The target is a DUF402 domain-containing protein from Streptomyces.

Target sequence: MTDRPMELRGFAAALAVRLPGTWTSHYHQHAAYPEQFALGNRVWDLGHVHWAVTQFVLRHDAELNGSHGQRLYVIERPLKPGQFLVTPLQPSVEIDYFDDVDEPSGIAVPGDPARAAAAVARRLLPRYQHALAAVRRNSPTARTGQPAPSTRNTLPLADGLPTRPSSGHAPYLR

Starting binder sequence: MFEIGKKLLDGVIEEYNKAKKRAEKKAIVRKGFSFLFFIAIMAGDEELKEYLNEKYQKYRKVR

Here is the predicted structure of the unmutated complex.
């Protein structure tokens, strides 16, 4: 059995399959360093991953997209072959939404996707989901207790629109 | 590029010190240091990069 570390693309896909909930992986190769510049503004906590993104020329990265706006960022750990870094990305909302919110920290994980998924689920997701909930509680909609979307459409009530095994993706409120 | 980078960092630190909310300070550090590291890397200025890294370790720990 080869013990060669998993490549980032395969690792991210394997991680996404093993995390609780529904996740998709999105792998990107950078043609040049400027493509990675914007990531410095998206990494939520000012820790190991933000340092890595700002200090090293990363040739590729991956994002994991989860339900309810969850976004995780995955890179190979600089200077530590065979390990990966995983961190939440900051929600794209107004600065006031972050009042009194503690940023969720990223973590380093082993190159085995099963062990990495266990670590992410235990060490990262709870703090990340808690922080996301705090951001949402700071939103105007959450503060005013906005009613559910109109129930007048001929379809579902709970979240306002037909969203079961929904096809049409963008429920552009028609 | 080193002296210019140091002056730009002084501006980032000035804005950091003016900010009152923790979230604002975090945003200033995130955006400011990301930009300065980008400049240092694009310029190939290792001295500036080392200087920025030293300052980054201090300022990333926002309360």
């Amino acid at each position: 059995m080869t013990d060669r570390p998993m490549e980032l693309r395969g690792f991210a896909a394997a991680l996404a399959v093993r995390l609780p909930g529904t996740w998709t992986s999105h792998y990107h190769q950078h043609a040049a360093y400027p493509e990675q510049f914007a990531l410095g503004n998206r990494v939520w906590d000012l820790g190991h991953v933000h340092w890595a993104v700002t200090q090293f020329v990363l040739r590729h990265d991956a994002e994991l997209n989860g339900s309810h706006g969850q976004r995780l960022y995955v890179i190979e750990r600089p200077l530590k072959p065979g390990q990966f870094l995983v961190t939440p990305l900051q929600p794209s909302v107004e600065i006031d939404y972050f009042d009194d919110v503690d940023e969720p920290s990223g973590i380093a994980v082993p190159g085995d996707p099963a062990r990495a998924a266990a670590a992410v689920a235990r060490r990262l997701l709870p703090r990340y989901q808690h922080a996301l909930a705090a951001v949402r509680r700071n939103s105007p909609t959450a503060r005013t207790g906005q009613p559910a979307p109109s129930t007048r459409n001929t379809l579902p009530l709970a979240d306002g629109l037909p969203t079961r095994p929904s096809s049409g993706h963008a429920p552009y409120l028609r | 590029m080193f002296e210019i980078g140091k002056k730009l960092l002084d501006g980032v630190i000035e804005e950091y010190n003016k900010a009152k909310k923790r979230a604002e300070k975090k945003a200033i550090v995130r955006k400011g240091f990301s930009f300065l590291f980008f400049i240092a890397i694009m310029a190939g200025d290792e001295e500036l990069k080392e200087y920025l890294n030293e300052k980054y370790q201090k300022y990333r720990k926002v309360r």

Every structure and binding effect described here was computed, so however plausible, none has been measured.

The first step made two swaps in the binder's second helix, K26R and R30K. Lys26 had rested against the target's Leu46 and formed a salt bridge with its Glu103, while Arg30 had touched target Asn41 and Leu46 and hydrogen-bonded to the backbone of Val43 and Trp44. When both were applied, predicted contact with the target strengthened. Arg26 kept the salt bridge, and Lys30 kept the backbone bonds while adding a hydrogen bond to target Gln90 and contact with His50. Lysine's compact charged tip may have suited this polar site, though neither swap was tested alone. Both entered the parent sequence, the best design so far.

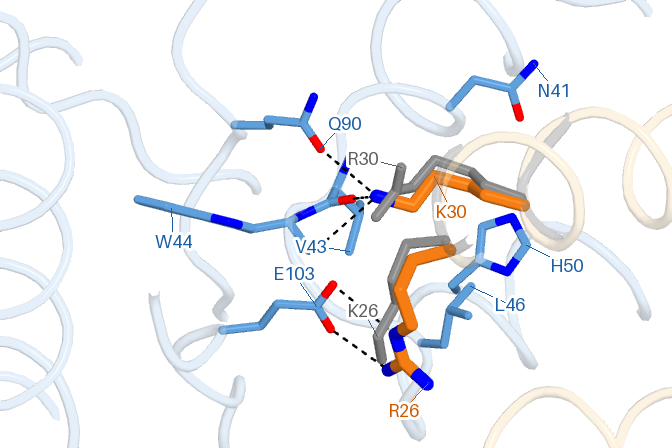
K26R and R30K near target Val43, Trp44, Leu46, Gln90 and Glu103, with old side chains gray, new ones orange and target residues blue. Throughout, dashed lines are the polar contacts of just the one model drawn; the text counts only contacts that most of the models share.

Next came Y56F, in the third helix. Tyr56 had lain against the target's His50 and Trp51 and hydrogen-bonded to His50. The computed outcome was a complex of much the same stability, so the parent sequence stayed. Phe56 lost the hydrogen bond but sat against target Leu46 and His50, suggesting that the ring mattered more than its hydroxyl.

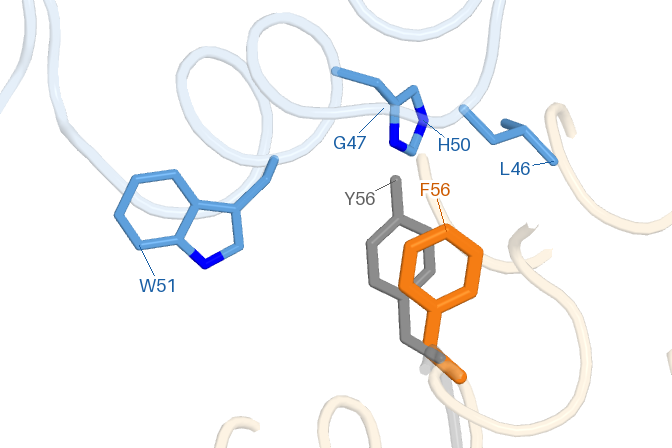
Y56F beside target Leu46, His50 and Trp51.

K31A and K49Y followed. Lys31 had leaned on the target's Gly160 and Leu161, and Lys49 had touched target Gln55 and bonded to its backbone. Given these swaps, the model expected greatly diminished binding, and both were dropped. Ala31 only grazed target Asn41, while Tyr49 bonded to Gln55 without the backbone link. Losing either lysine's reach or charge could have been responsible.

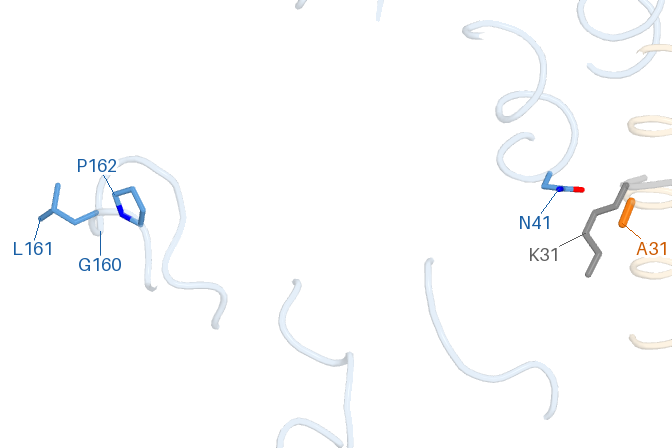
K31A with target Asn41, Gly160 and Leu161.

The next step was F38N, in the second helix, where Phe38 had packed against the target's Tyr33, Pro34 and Phe37. Introducing it raised predicted binding, and it joined the parent sequence. Asn38 still touched target Phe37 and now hydrogen-bonded to Tyr33. Binder Met42 also reached that phenylalanine, and Tyr56 and Arg60 gained bonds to the target backbone, although Ser34 lost its bond to target His50. The smaller, polar side chain probably let the helices settle more closely.

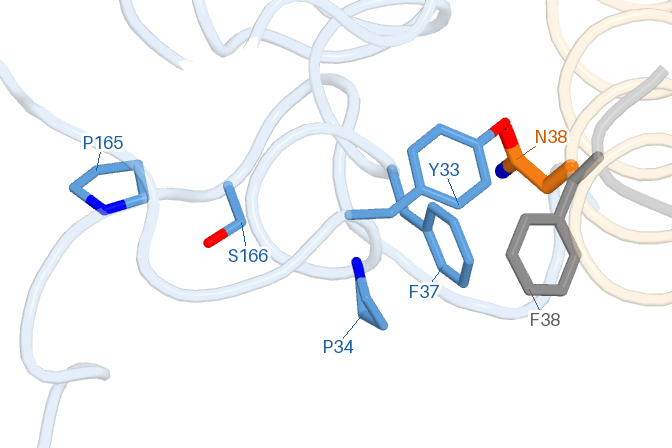
F38N among target Tyr33, Pro34 and Phe37.

K30R and N38F then restored two starting residues. Lys30 had bonded to target Gln90 and the backbone of Val43 and Trp44, and Asn38 to target Tyr33. With this pair, the binder appeared in the model to bind far less tightly, and the parent sequence stood. The Gln90 and Tyr33 bonds vanished, as did the neighbouring contacts gained with Asn38. A new salt bridge from Arg30 to target Glu103 evidently did not compensate, consistent with both sites preferring the smaller residue.

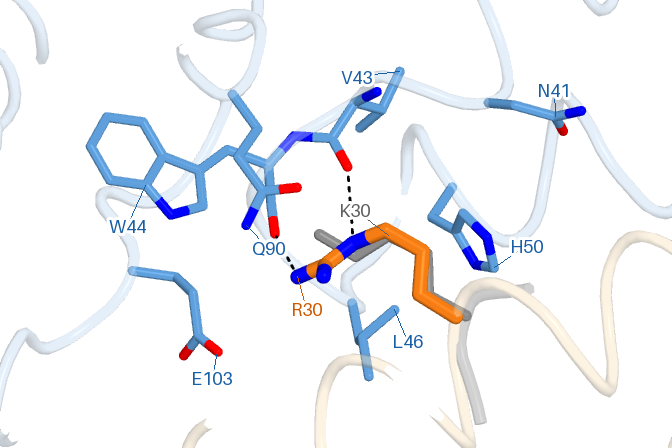
K30R near target Val43, Trp44, Gln90 and Glu103.

F37W and Y56L changed two aromatic residues. The binder's Phe37 had covered target Thr54 and Gln55, and Tyr56 had both packed and hydrogen-bonded with target His50 and Trp51. Adding these swaps made predicted binding much weaker, so neither was kept. Trp37 retained its packing and bonded to target Tyr33, but Leu56 scarcely reached His50 and Thr54. The missing ring at 56 was a likely cause, though the larger indole may also have disturbed the fit.

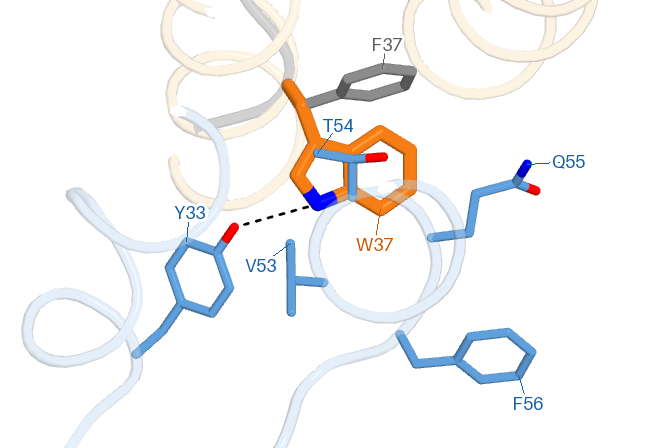
F37W beside target Tyr33, Thr54 and Gln55.

R22K and S34L were tried in the second helix. Arg22 had only brushed the target's Val101 and Glu103, and Ser34 had sat against its Gly40. When they were applied, modelled contact weakened, and the pair was set aside. Lys22 stayed peripheral. Leu34 spread across target Phe37, Gly40, Asn41, His50, Val53 and Thr54, but binder Asn38 lost its bond to target Tyr33 and Met42 lost Phe37. Leucine may have been too bulky, gaining contacts at its neighbours' expense.

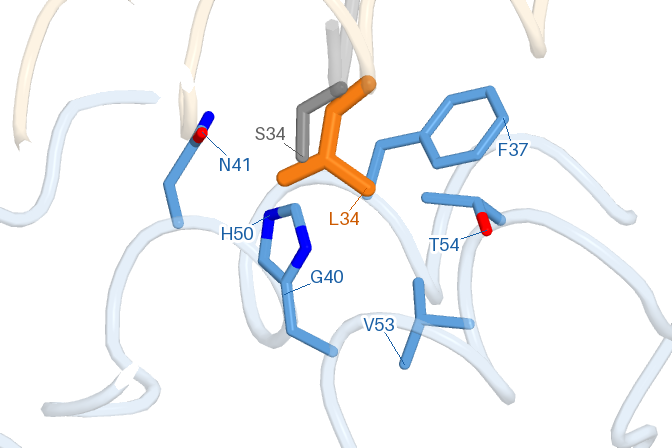
S34L amid target Phe37, Gly40, Asn41, His50 and Thr54.

The following step combined S34T with K55Y. Ser34 had rested on target Gly40, while Lys55, in the third helix, had no steady partner on the target. The predicted outcome was a more stable complex, and both swaps were carried forward. Thr34 touched target Gly40 and Asn41 and hydrogen-bonded to His50, while Tyr55 stayed out of contact. Threonine plausibly filled a little more space while keeping a hydroxyl, though an indirect effect of Tyr55 could not be excluded.

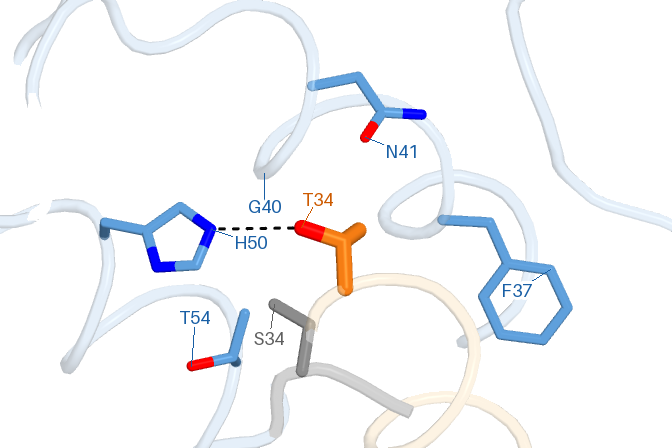
S34T with target Gly40, Asn41 and His50.

N53L replaced a third-helix asparagine that had hydrogen-bonded to the target's Gln55. Given this swap, the model expected essentially unaltered binding, and Asn53 was retained. Leu53 made only glancing contact with Gln55, so the bond seemed to be worth little.

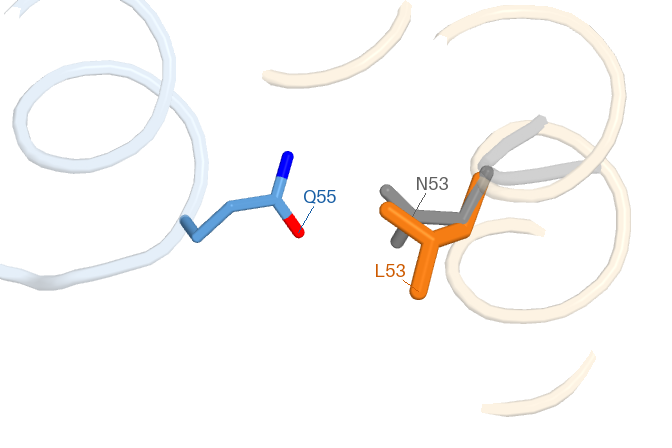
N53L next to target Gln55.

L8N and K21H came next. Leu8, in the first helix, had no lasting target contact, while the loop residue Lys21 had formed salt bridges with target Asp96 and Asp99. Introducing both left predicted binding about intact, and the parent sequence remained. Neither new residue engaged the target steadily, the binder shifted, and its Met42 picked up target Pro34. Exposed salt bridges compete with water, which might explain the small cost of losing them.

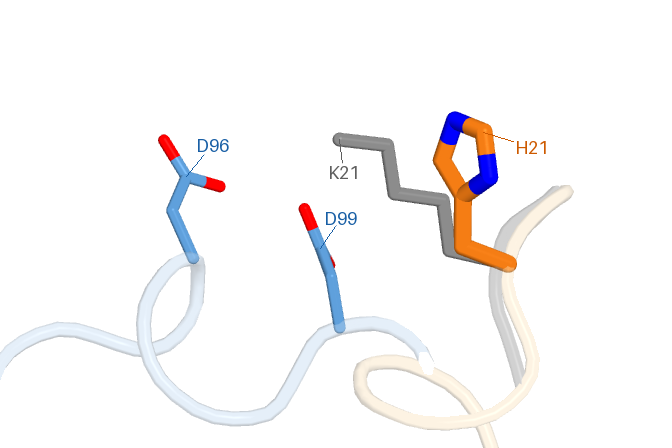
K21H near target Asp96 and Asp99.

K21N changed the same lysine alone, again replacing the partner of target Asp96 and Asp99. With it, the binder was predicted to hold about as tightly, and the swap was not adopted. Asn21 merely skimmed Asp99, which pointed more directly to those salt bridges being dispensable.

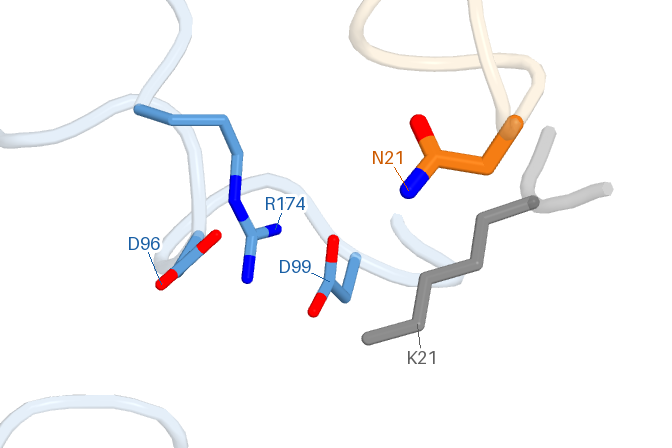
K21N with target Asp96, Asp99 and Arg174.

F35L was then paired with Y56H. Phe35 had no steady target contact in the parent sequence, whereas Tyr56 engaged target His50 and Trp51. Adding the pair made computed binding far weaker, and it was discarded. Leu35 hardly met target Gly160, and His56 held His50 but lost Trp51. The binder shifted, and its Arg60 lost a bond to the backbone of target Leu46. The smaller, more polar ring may have filled this site poorly, although Phe35 might have supported the binder's own fold.

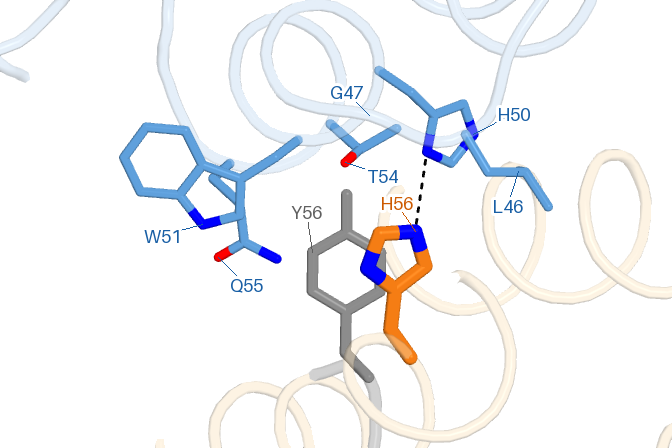
Y56H among target Leu46, His50 and Trp51.

E15K and K21V altered a first-helix glutamate with no steady target contact and the lysine bridging target Asp96 and Asp99. When they were applied, predicted contact persisted nearly unchanged, as did the parent sequence. Lys15 stayed clear of the target and Val21 just grazed Asp99, while binder Arg22 gained a salt bridge to target Glu103. Position 21 again looked tolerant.

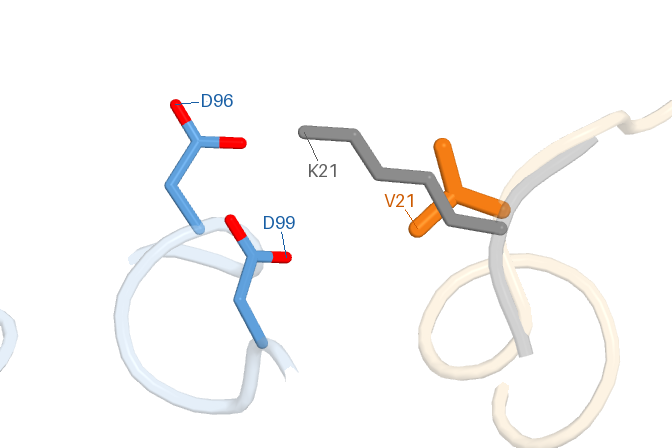
K21V beside target Asp96 and Asp99.

K21H returned alongside R60W. Lys21 had paired with the two target aspartates, and Arg60, in the third helix, had lain on target Leu46 and bonded to the backbone of Leu46 and Gly47. The modelled outcome was a strongly destabilized complex, so both were rejected. His21 found no steady partner. Trp60 packed against target Gly47, His48 and Trp51 without the backbone bonds, and binder Val29 lost Leu46. Since His21 had been tolerated earlier, the likelier cause was exchanging arginine's flexible hydrogen-bond donor for a rigid ring.

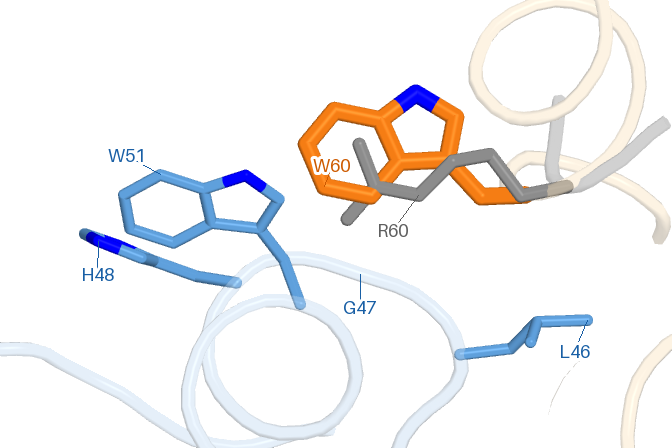
R60W with target Leu46, Gly47, His48 and Trp51.

G11S and N53S involved a first-helix glycine without steady target contact and the asparagine bonded to target Gln55. Given both, the model expected much the same binding, and neither was taken up. Ser11 remained out of contact, Ser53 barely reached Gln55, and binder Asn38 lost its bond to target Tyr33. The bond at 53 again seemed optional, and Asn38's advantage perhaps owed more to size than to that one bond.

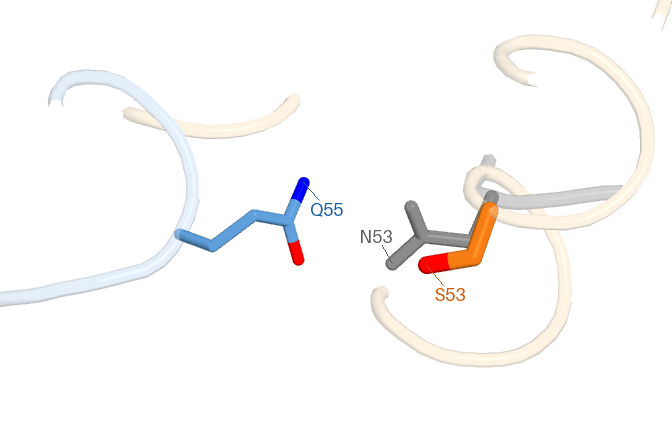
N53S next to target Gln55.

T34D and F37T both fell in the second helix. Thr34 had touched target Gly40 and Asn41 and bonded to His50, and the binder's Phe37 had covered target Thr54 and Gln55. Introducing them lowered predicted binding sharply, and the parent sequence was kept. Asp34 still bonded to His50 and added a bond to the Asn41 backbone, but Thr37 scarcely touched the surface the ring had covered. Lost packing, the cost of burying a charge, or both could have accounted for the drop.

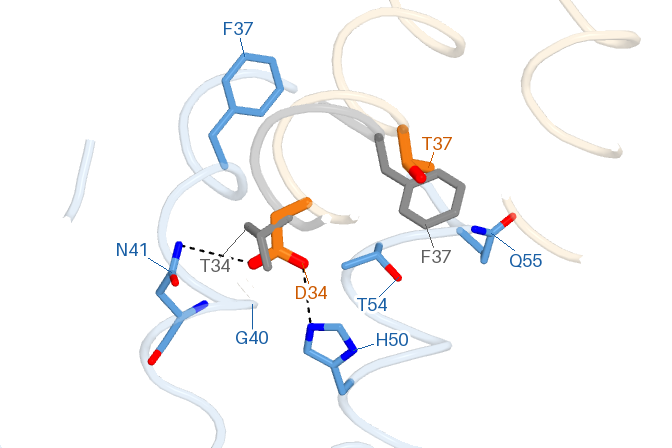
T34D and F37T with target Gly40, Asn41, His50, Thr54 and Gln55.

The best design overall carried K26R, R30K, S34T, F38N and K55Y. It was predicted to bind far better than the starting binder, with a confidently modelled interface.

Final binder sequence: MFEIGKKLLDGVIEEYNKAKKRAEKRAIVKKGFTFLFNIAIMAGDEELKEYLNEYYQKYRKVR

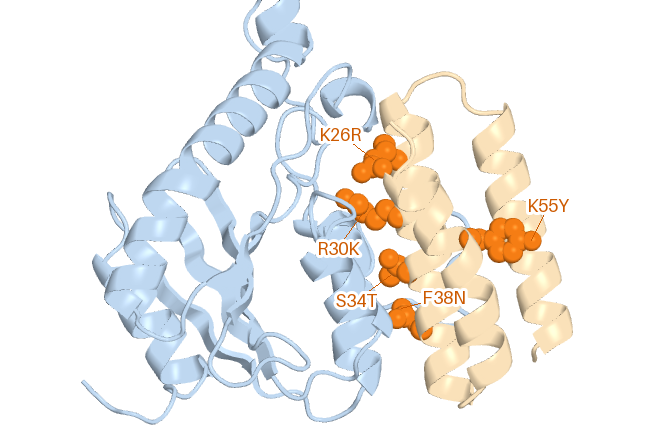
The whole final complex, with the target pale blue, the binder pale orange and side chains that differ from the start as orange spheres.

For this target, the predictions favored an interface carried by the binder's second and third helices. On the second, they favored Arg26 and Lys30 near the target's Glu103 and its Val43 to Leu46 loop, a small hydroxyl-bearing residue at 34 facing target Gly40 and His50, phenylalanine at 37 over target Thr54 and Gln55, and a compact asparagine at 38. On the third, they favored tyrosine or phenylalanine at 56 against target His50, and arginine at 60 to bond with the target backbone. Lys31 and Lys49 seemed worth keeping, while positions 21 and 53 tolerated varied side chains.

The predictions argued against bulk at 38 and, less certainly because those swaps came in pairs, against bulk or charge at 34, resizing the ring at 37, leucine or histidine at 56, and tryptophan at 60.